# Interface variants of a minibinder against a putative pre-16S rRNA nuclease

The target is a putative pre-16S rRNA nuclease.

Target sequence: MRLLALDVGERRIGLASGVAEVGTALPAGVLQRTRLAQDIRAVLDAARQRQSDVIVVGIPYLDGGEESSQTKQVRGFVRALRRETTLPVHVVDEAFTSVEAEGLLRDAGLQPSRDRGAVDEAAAVLILRRFLDARSET

Starting binder sequence: HETRRERLERAYRRSRAILASLQSQLAEAKAAGNSRESRERVKHLNLQIFFAKRIINELAALIAAL

In silico complex, binder last:
Amino acid sequence: MRLLALDVGERRIGLASGVAEVGTALPAGVLQRTRLAQDIRAVLDAARQRQSDVIVVGIPYLDGGEESSQTKQVRGFVRALRRETTLPVHVVDEAFTSVEAEGLLRDAGLQPSRDRGAVDEAAAVLILRRFLDARSET
Amino acid sequence: HETRRERLERAYRRSRAILASLQSQLAEAKAAGNSRESRERVKHLNLQIFFAKRIINELAALIAAL
């Protein structure tokens, strides 16, 4: 089962890809955001090129599960994405993924402030990891 | 019927193959010169290699615990 995970930001979408049977979750690039319809097509093109079976989207809830304006914007993205594909689209709570992503990049010898796209990709890796970890516990 | 050990060992071998492919691509990117595109590709491959090595280490630890 091949997966594509998304960290949907205001300016960029971080991508990660993996295979459930192997347990991989690797950076898969960054998309620059333009318009919603174009962004959806770009995501679905990436899924097609990778022969993804599933899309996973992180939802940036606030502490305690509260919604910000960013939370609502990402949920709108998910609804639009679901309208344009028959692929399963799952959601994962992505609380604190940016802080964790910055820590991982420092461990990798990168500077998060100089590599904003790398932060987005690492956050997408963490989103994919959370989804895969939840599946392996069942 | 595949055992848990057999599944983990297969995953380990596939992850090692992914790492080897990424390392080969890294060598190619370094040989391509020092353009901005080559430097960005090298940076991205190093990030992918970092995560691939973490997965391999996790699988190795799980196999050792059987």

All structures and effects on binding described here are computational predictions, not measurements.

## Helix 1 and the hydrophobic face of helix 2

The starting design serves as the first template. In binder helix 1, A11L replaces an alanine that rests against target V22. The change is predicted to be deleterious. The variant has no reliably modelled binding position, so its contacts are unknown, though a branched leucine may fit poorly beside this target loop.

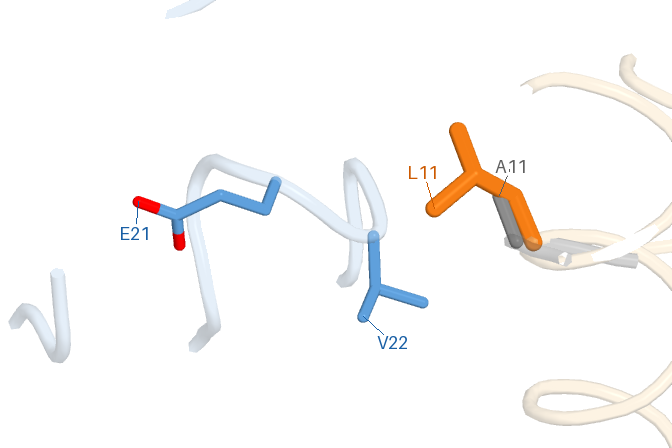
A11L, with the old side chain in gray, the new one in orange and target E21 and V22 in blue. Here and below, any dashes link polar atoms that lie close in one sampled model; the text follows the consensus of the predictions, so the two can differ.

In helix 2, L47M alters a leucine that sits among target P27, L105 and A118. Its predicted effect is deleterious, and no dependable complex is obtained. Methionine is also hydrophobic, which suggests that this patch prefers the compact shape of leucine to a longer, more flexible chain.

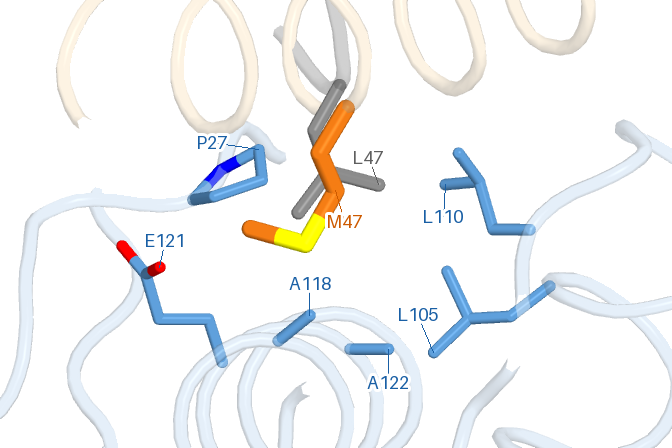
L47M near target P27, L105 and A118.

Q48V/F51D changes a glutamine that contacts target P27 and hydrogen bonds to its backbone, along with a phenylalanine lying against target P27, L104, A122 and V125. The pair is predicted to be deleterious and leaves the binder's placement uncertain. Valine cannot form the side-chain hydrogen bond, and aspartate brings a charge to a nonpolar surface. Either could be responsible.

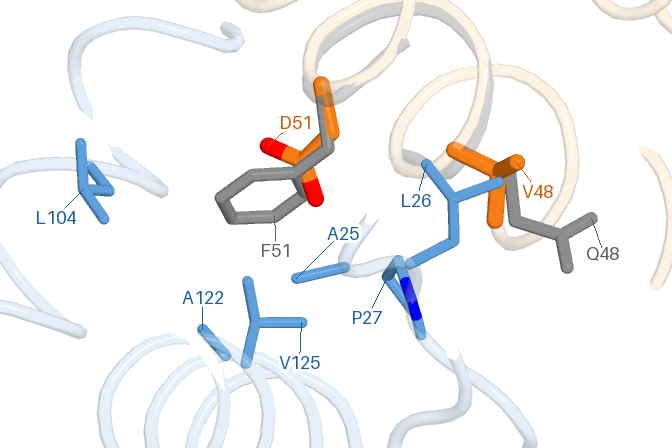
Q48V/F51D overlaid on the template's pose, with target P27, L104, A122 and V125.

F51Y adds a hydroxyl to the ring that meets target P27, L104, A122 and V125. This is predicted to be deleterious, with no trustworthy bound geometry. The hydroxyl may lack room, or it may be buried without a hydrogen-bonding partner to replace water.

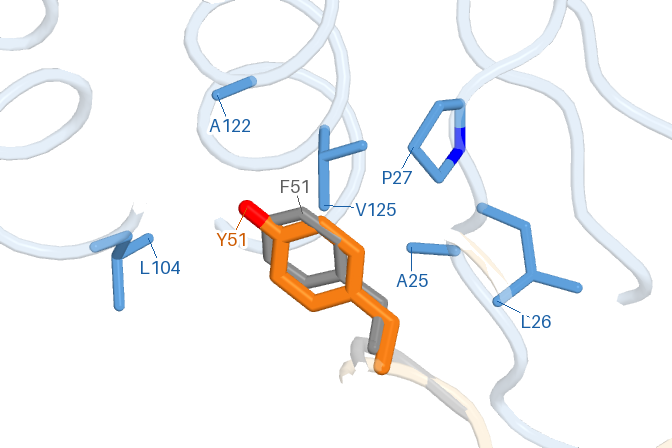
F51Y overlaid on the template's pose, with target P27, L104, A122 and V125.

F51L offers the same target patch an aliphatic side chain in place of the ring. The prediction is again deleterious, and the new contacts cannot be assigned. Leucine probably fills the site less completely. Taken with the tyrosine result, this suggests that both the size and the nonpolar character of phenylalanine matter.

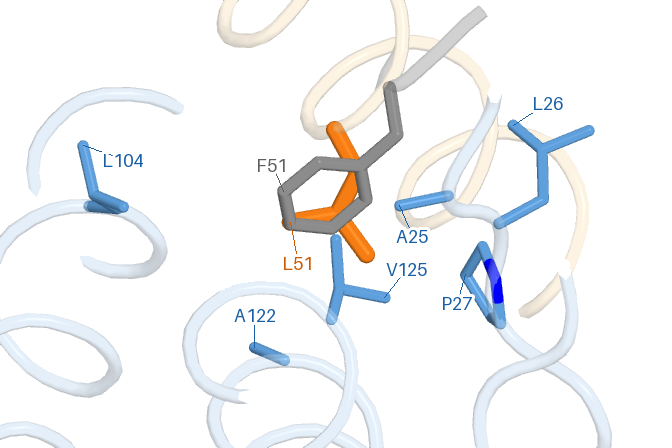
F51L beside target P27, L104, A122 and V125.

Q48N/E58P shortens the amide that reaches the backbone of target P27 and replaces a glutamate that forms a salt bridge with target R129. Together the changes are predicted to be deleterious, and the binding mode is unresolved. Asparagine may fall short of the backbone, while proline may distort helix 2. Their effects cannot be separated.

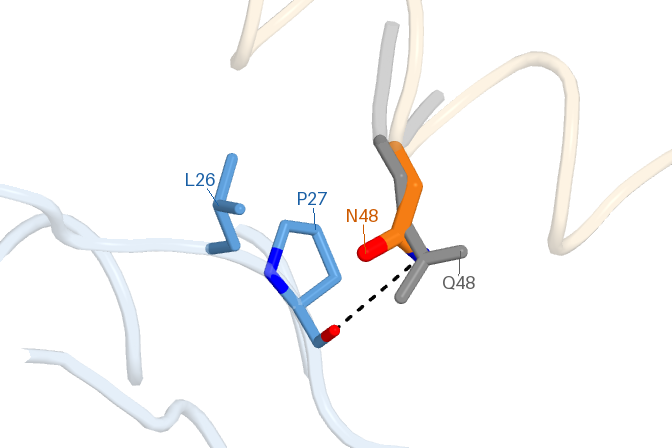
The Q48N change with target L26 and P27.

Back in helix 1, I18W enlarges a residue that only grazes target T24 and L26. Tryptophan is predicted to be deleterious here. No reliable complex is available to show why, but light contact need not mean that there is space for a bulky indole ring. The starting design remains the template.

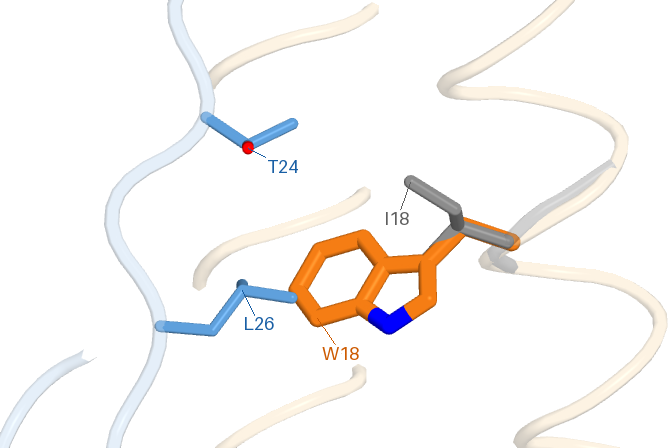
I18W overlaid on the template's pose, near target T24 and L26.

## Around target V22, T24 and E121

R14E reverses the charge of a helix 1 residue that leans on target V22. The change is predicted to be beneficial and enters the template. Glutamate touches V22 just as arginine does, so the contacts do not explain the gain. One possibility is reduced repulsion within the binder's arginine-rich first helix.

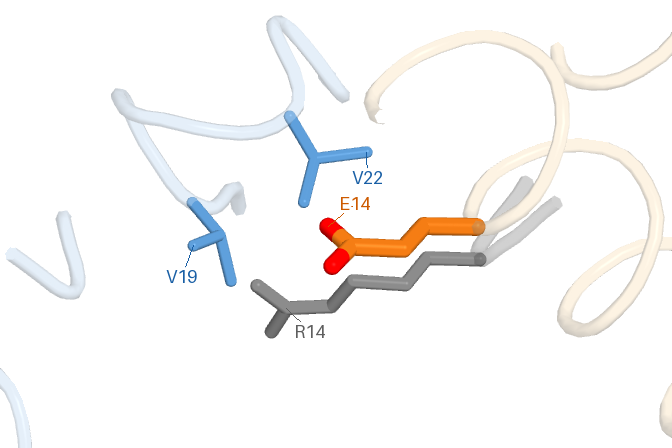
R14E beside target V19 and V22.

H44Q/I55Q places glutamine at two helix 2 sites, where H44 hydrogen bonds to target E121 and I55 contacts target T24 and A25. The combination is predicted to be neutral and is not retained. Q44 preserves the bond to E121 and Q55 still meets T24, which may account for the tolerance. The salt bridge from binder E58 to target R129 disappears with no evident net cost.

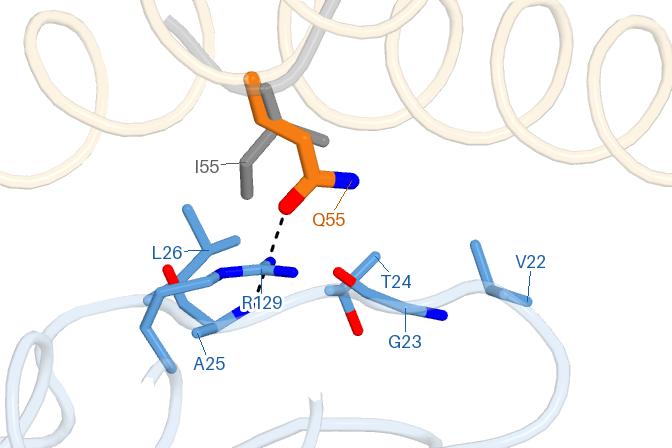
The I55Q change with target T24, A25 and R129.

I55Y puts an aromatic side chain in place of the isoleucine next to target T24 and A25. It is predicted to be strongly beneficial, and the template now carries R14E/I55Y. The tyrosine lies against target G23, T24 and R129 and hydrogen bonds to the backbone of target V22 and G23. Elsewhere, binder R10 gains a hydrogen bond to the backbone of target E21, while binder E58 loses its salt bridge with R129. Tyrosine probably suits this site because its ring supplies a broad packing surface while holding the hydroxyl within reach of exposed backbone.

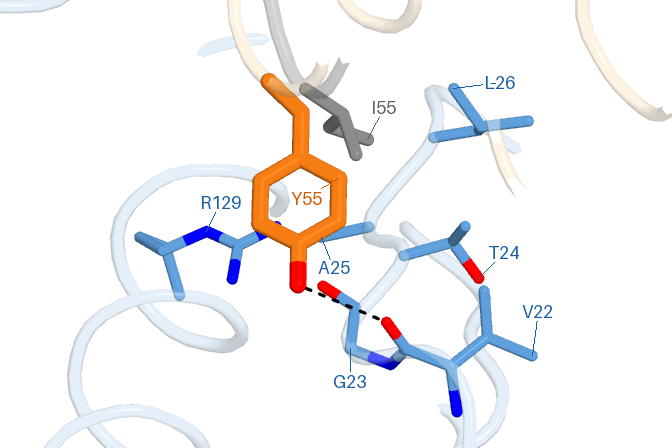
I55Y among target V22, G23, T24 and R129.

H44Q, this time alone, replaces the histidine bonded to target E121. The predicted effect is neutral, so histidine stays. Glutamine keeps that interaction and adds a hydrogen bond to the backbone of target P27. An extra polar contact may yield little when both partners must give up water to form it.

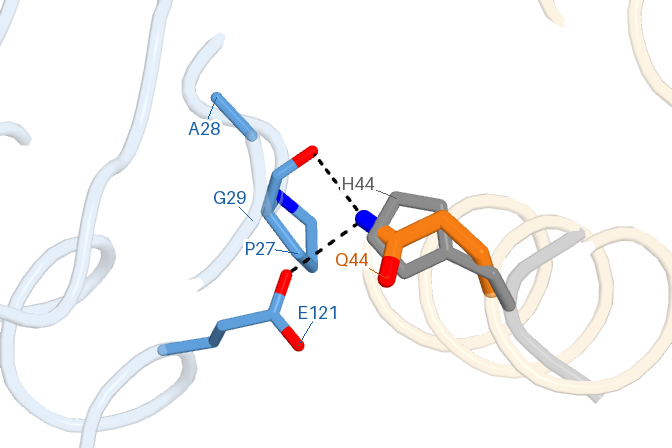
H44Q near target P27, A28 and E121.

E14H/Y55N replaces the glutamate against target V22 and the tyrosine that spans target V22, G23, T24 and R129. This variant is predicted to be strongly deleterious. H14 still touches V22, and N55 contacts T24 and hydrogen bonds to R129, but the bonds to the V22 and G23 backbone are gone. Binder R10 also releases target E21, although binder E58 regains its salt bridge with R129. Asparagine is plausibly too short to stand in for tyrosine, but the change at position 14 may share in the loss.

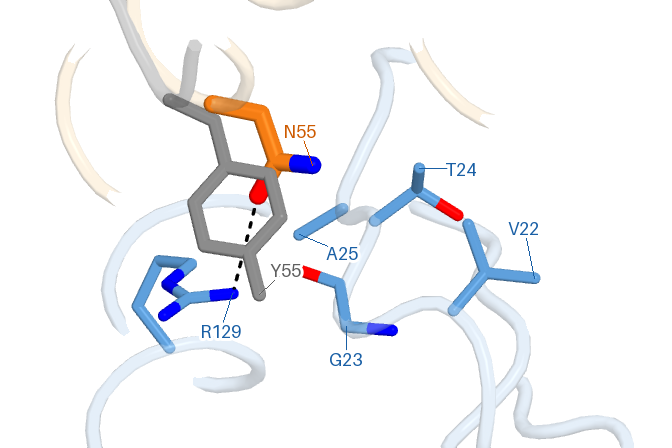
The Y55N change with target V22, G23, T24 and R129.

## The target's E21–L26 segment and C-terminal tail

A11K/A52I enlarges an alanine in each binder helix, with A11 making only marginal contact with target V22 and A52 with target L26. The pair is predicted to be beneficial, and both changes join the template. K11 now packs against V22 and I52 against L26, and binder E58 no longer lies close to the like-charged target D133. Fuller packing is a likely reason, though neither change can be credited alone. Unlike the leucine tried at position 11 in the starting design, lysine is unbranched and may lie along V22 with its charged tip in solvent.

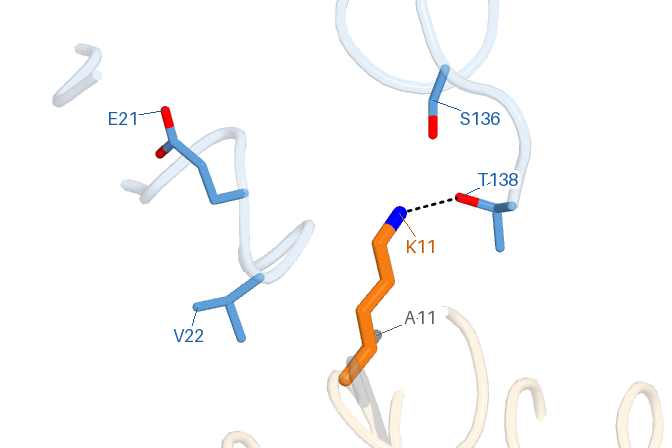
The A11K change near target E21, V22, S136 and T138.

In helix 1, R7M/I18S replaces an arginine that contacts target E137 and forms a salt bridge with it, and an isoleucine that brushes target V22, T24 and L26. The variant is predicted to be deleterious. Neither new residue keeps a steady contact with the target. The cost could come from the missing charge pair, from the loss of hydrophobic bulk at position 18, or from both.

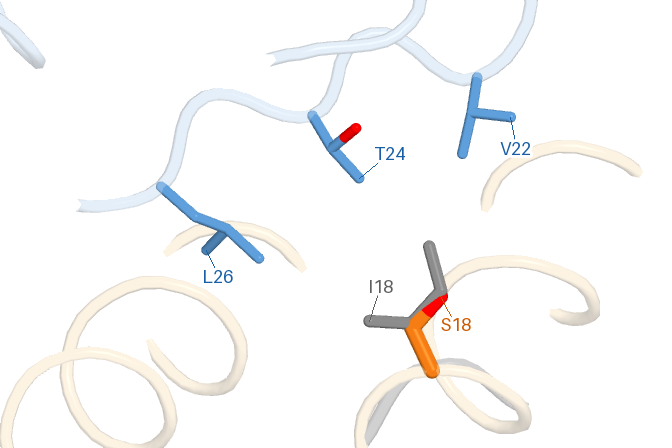
The I18S change with target V22, T24 and L26.

Y55Q removes the tyrosine that, in this template, hydrogen bonds to the backbone of target V22 and rests on target V22, G23, T24 and R129. The change is predicted to be deleterious. Glutamine bonds to the backbone of both V22 and G23, yet its packing is confined to T24. Backbone hydrogen bonds thus appear insufficient, and the surface covered by the ring probably supplies part of tyrosine's advantage.

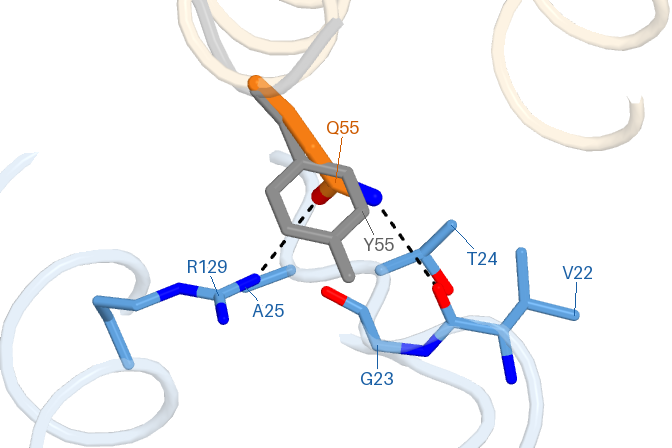
Y55Q among target V22, G23, T24 and R129.

## The interface edges near target V22 and L110

K11Q/F50I changes the helix 1 lysine beside target V22 and a helix 2 phenylalanine that contacts target L104 and A108. The outcome is predicted to be neutral, leaving the template as it is. Q11 stays against V22 and adds a hydrogen bond to the backbone of target E21. I50 meets target A108 and L110, while binder F51 loses contact with L104. Both positions may be tolerant, or a gain at one may offset a loss at the other.

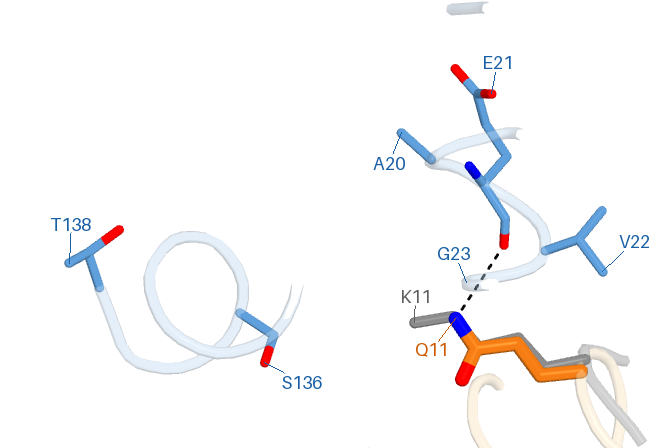
The K11Q change near target E21, V22 and G23.

K43Y replaces a helix 2 lysine that forms a salt bridge with target D115. Tyrosine is predicted to be neutral here and is not carried forward. It hydrogen bonds to D115 and lies against target L110, D115 and A118, while binder H44 gains contact with target P27. The new interactions seem roughly to compensate for the lost charge pair.

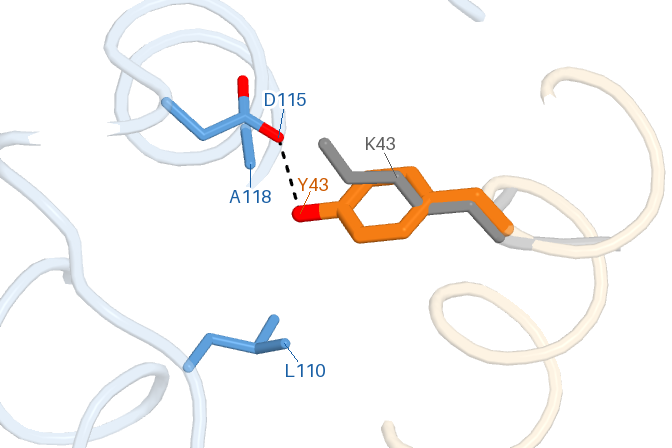
K43Y beside target L110, D115 and A118.

## The complete interface

The best design of the series carries A11K/R14E/A52I/I55Y, a combination predicted to be strongly beneficial relative to the starting design.

Final binder sequence: HETRRERLERKYRESRAILASLQSQLAEAKAAGNSRESRERVKHLNLQIFFIKRYINELAALIAAL

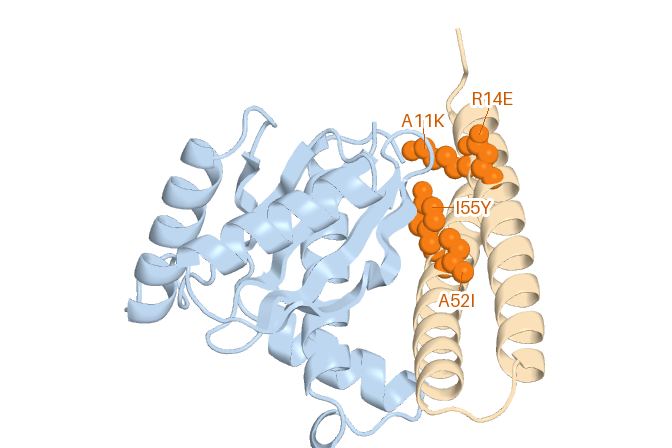
The final complex, with the target in pale blue, the binder in pale orange and the side chains introduced by A11K/R14E/A52I/I55Y as orange spheres.

The predictions favor a closely fitted hydrophobic center on binder helix 2, with leucine at position 47 against target P27 and A118, and phenylalanine at 51 against target P27, L104, A122 and V125. Binder Q48 adds a hydrogen bond to the P27 backbone, although its contribution is not isolated. At position 55 the preferred residue among those tried is tyrosine, which combines a bond to the target V22 backbone with broad packing over target V22 to T24 and R129.

Around this center, the predictions favor glutamate over arginine at binder position 14, and K11 together with I52 against target V22 and L26. They also support keeping binder R7, which pairs with target E137, along with binder I18. There is more latitude at position 43, where lysine or tyrosine can engage target D115, and at 44, where histidine or glutamine can bond to target E121. The salt bridge from binder E58 to target R129 appears dispensable.

The predictions disfavor even conservative changes in the center, including L47M, F51L and F51Y, as well as leucine at 11, tryptophan at 18 and an amide in place of Y55. Aspartate at 51 and proline at 58 are also suspect, though each occurs only alongside a second change. Overall, they favor side chains that match the shape of the target surface, and give little reward for an added hydrogen bond alone.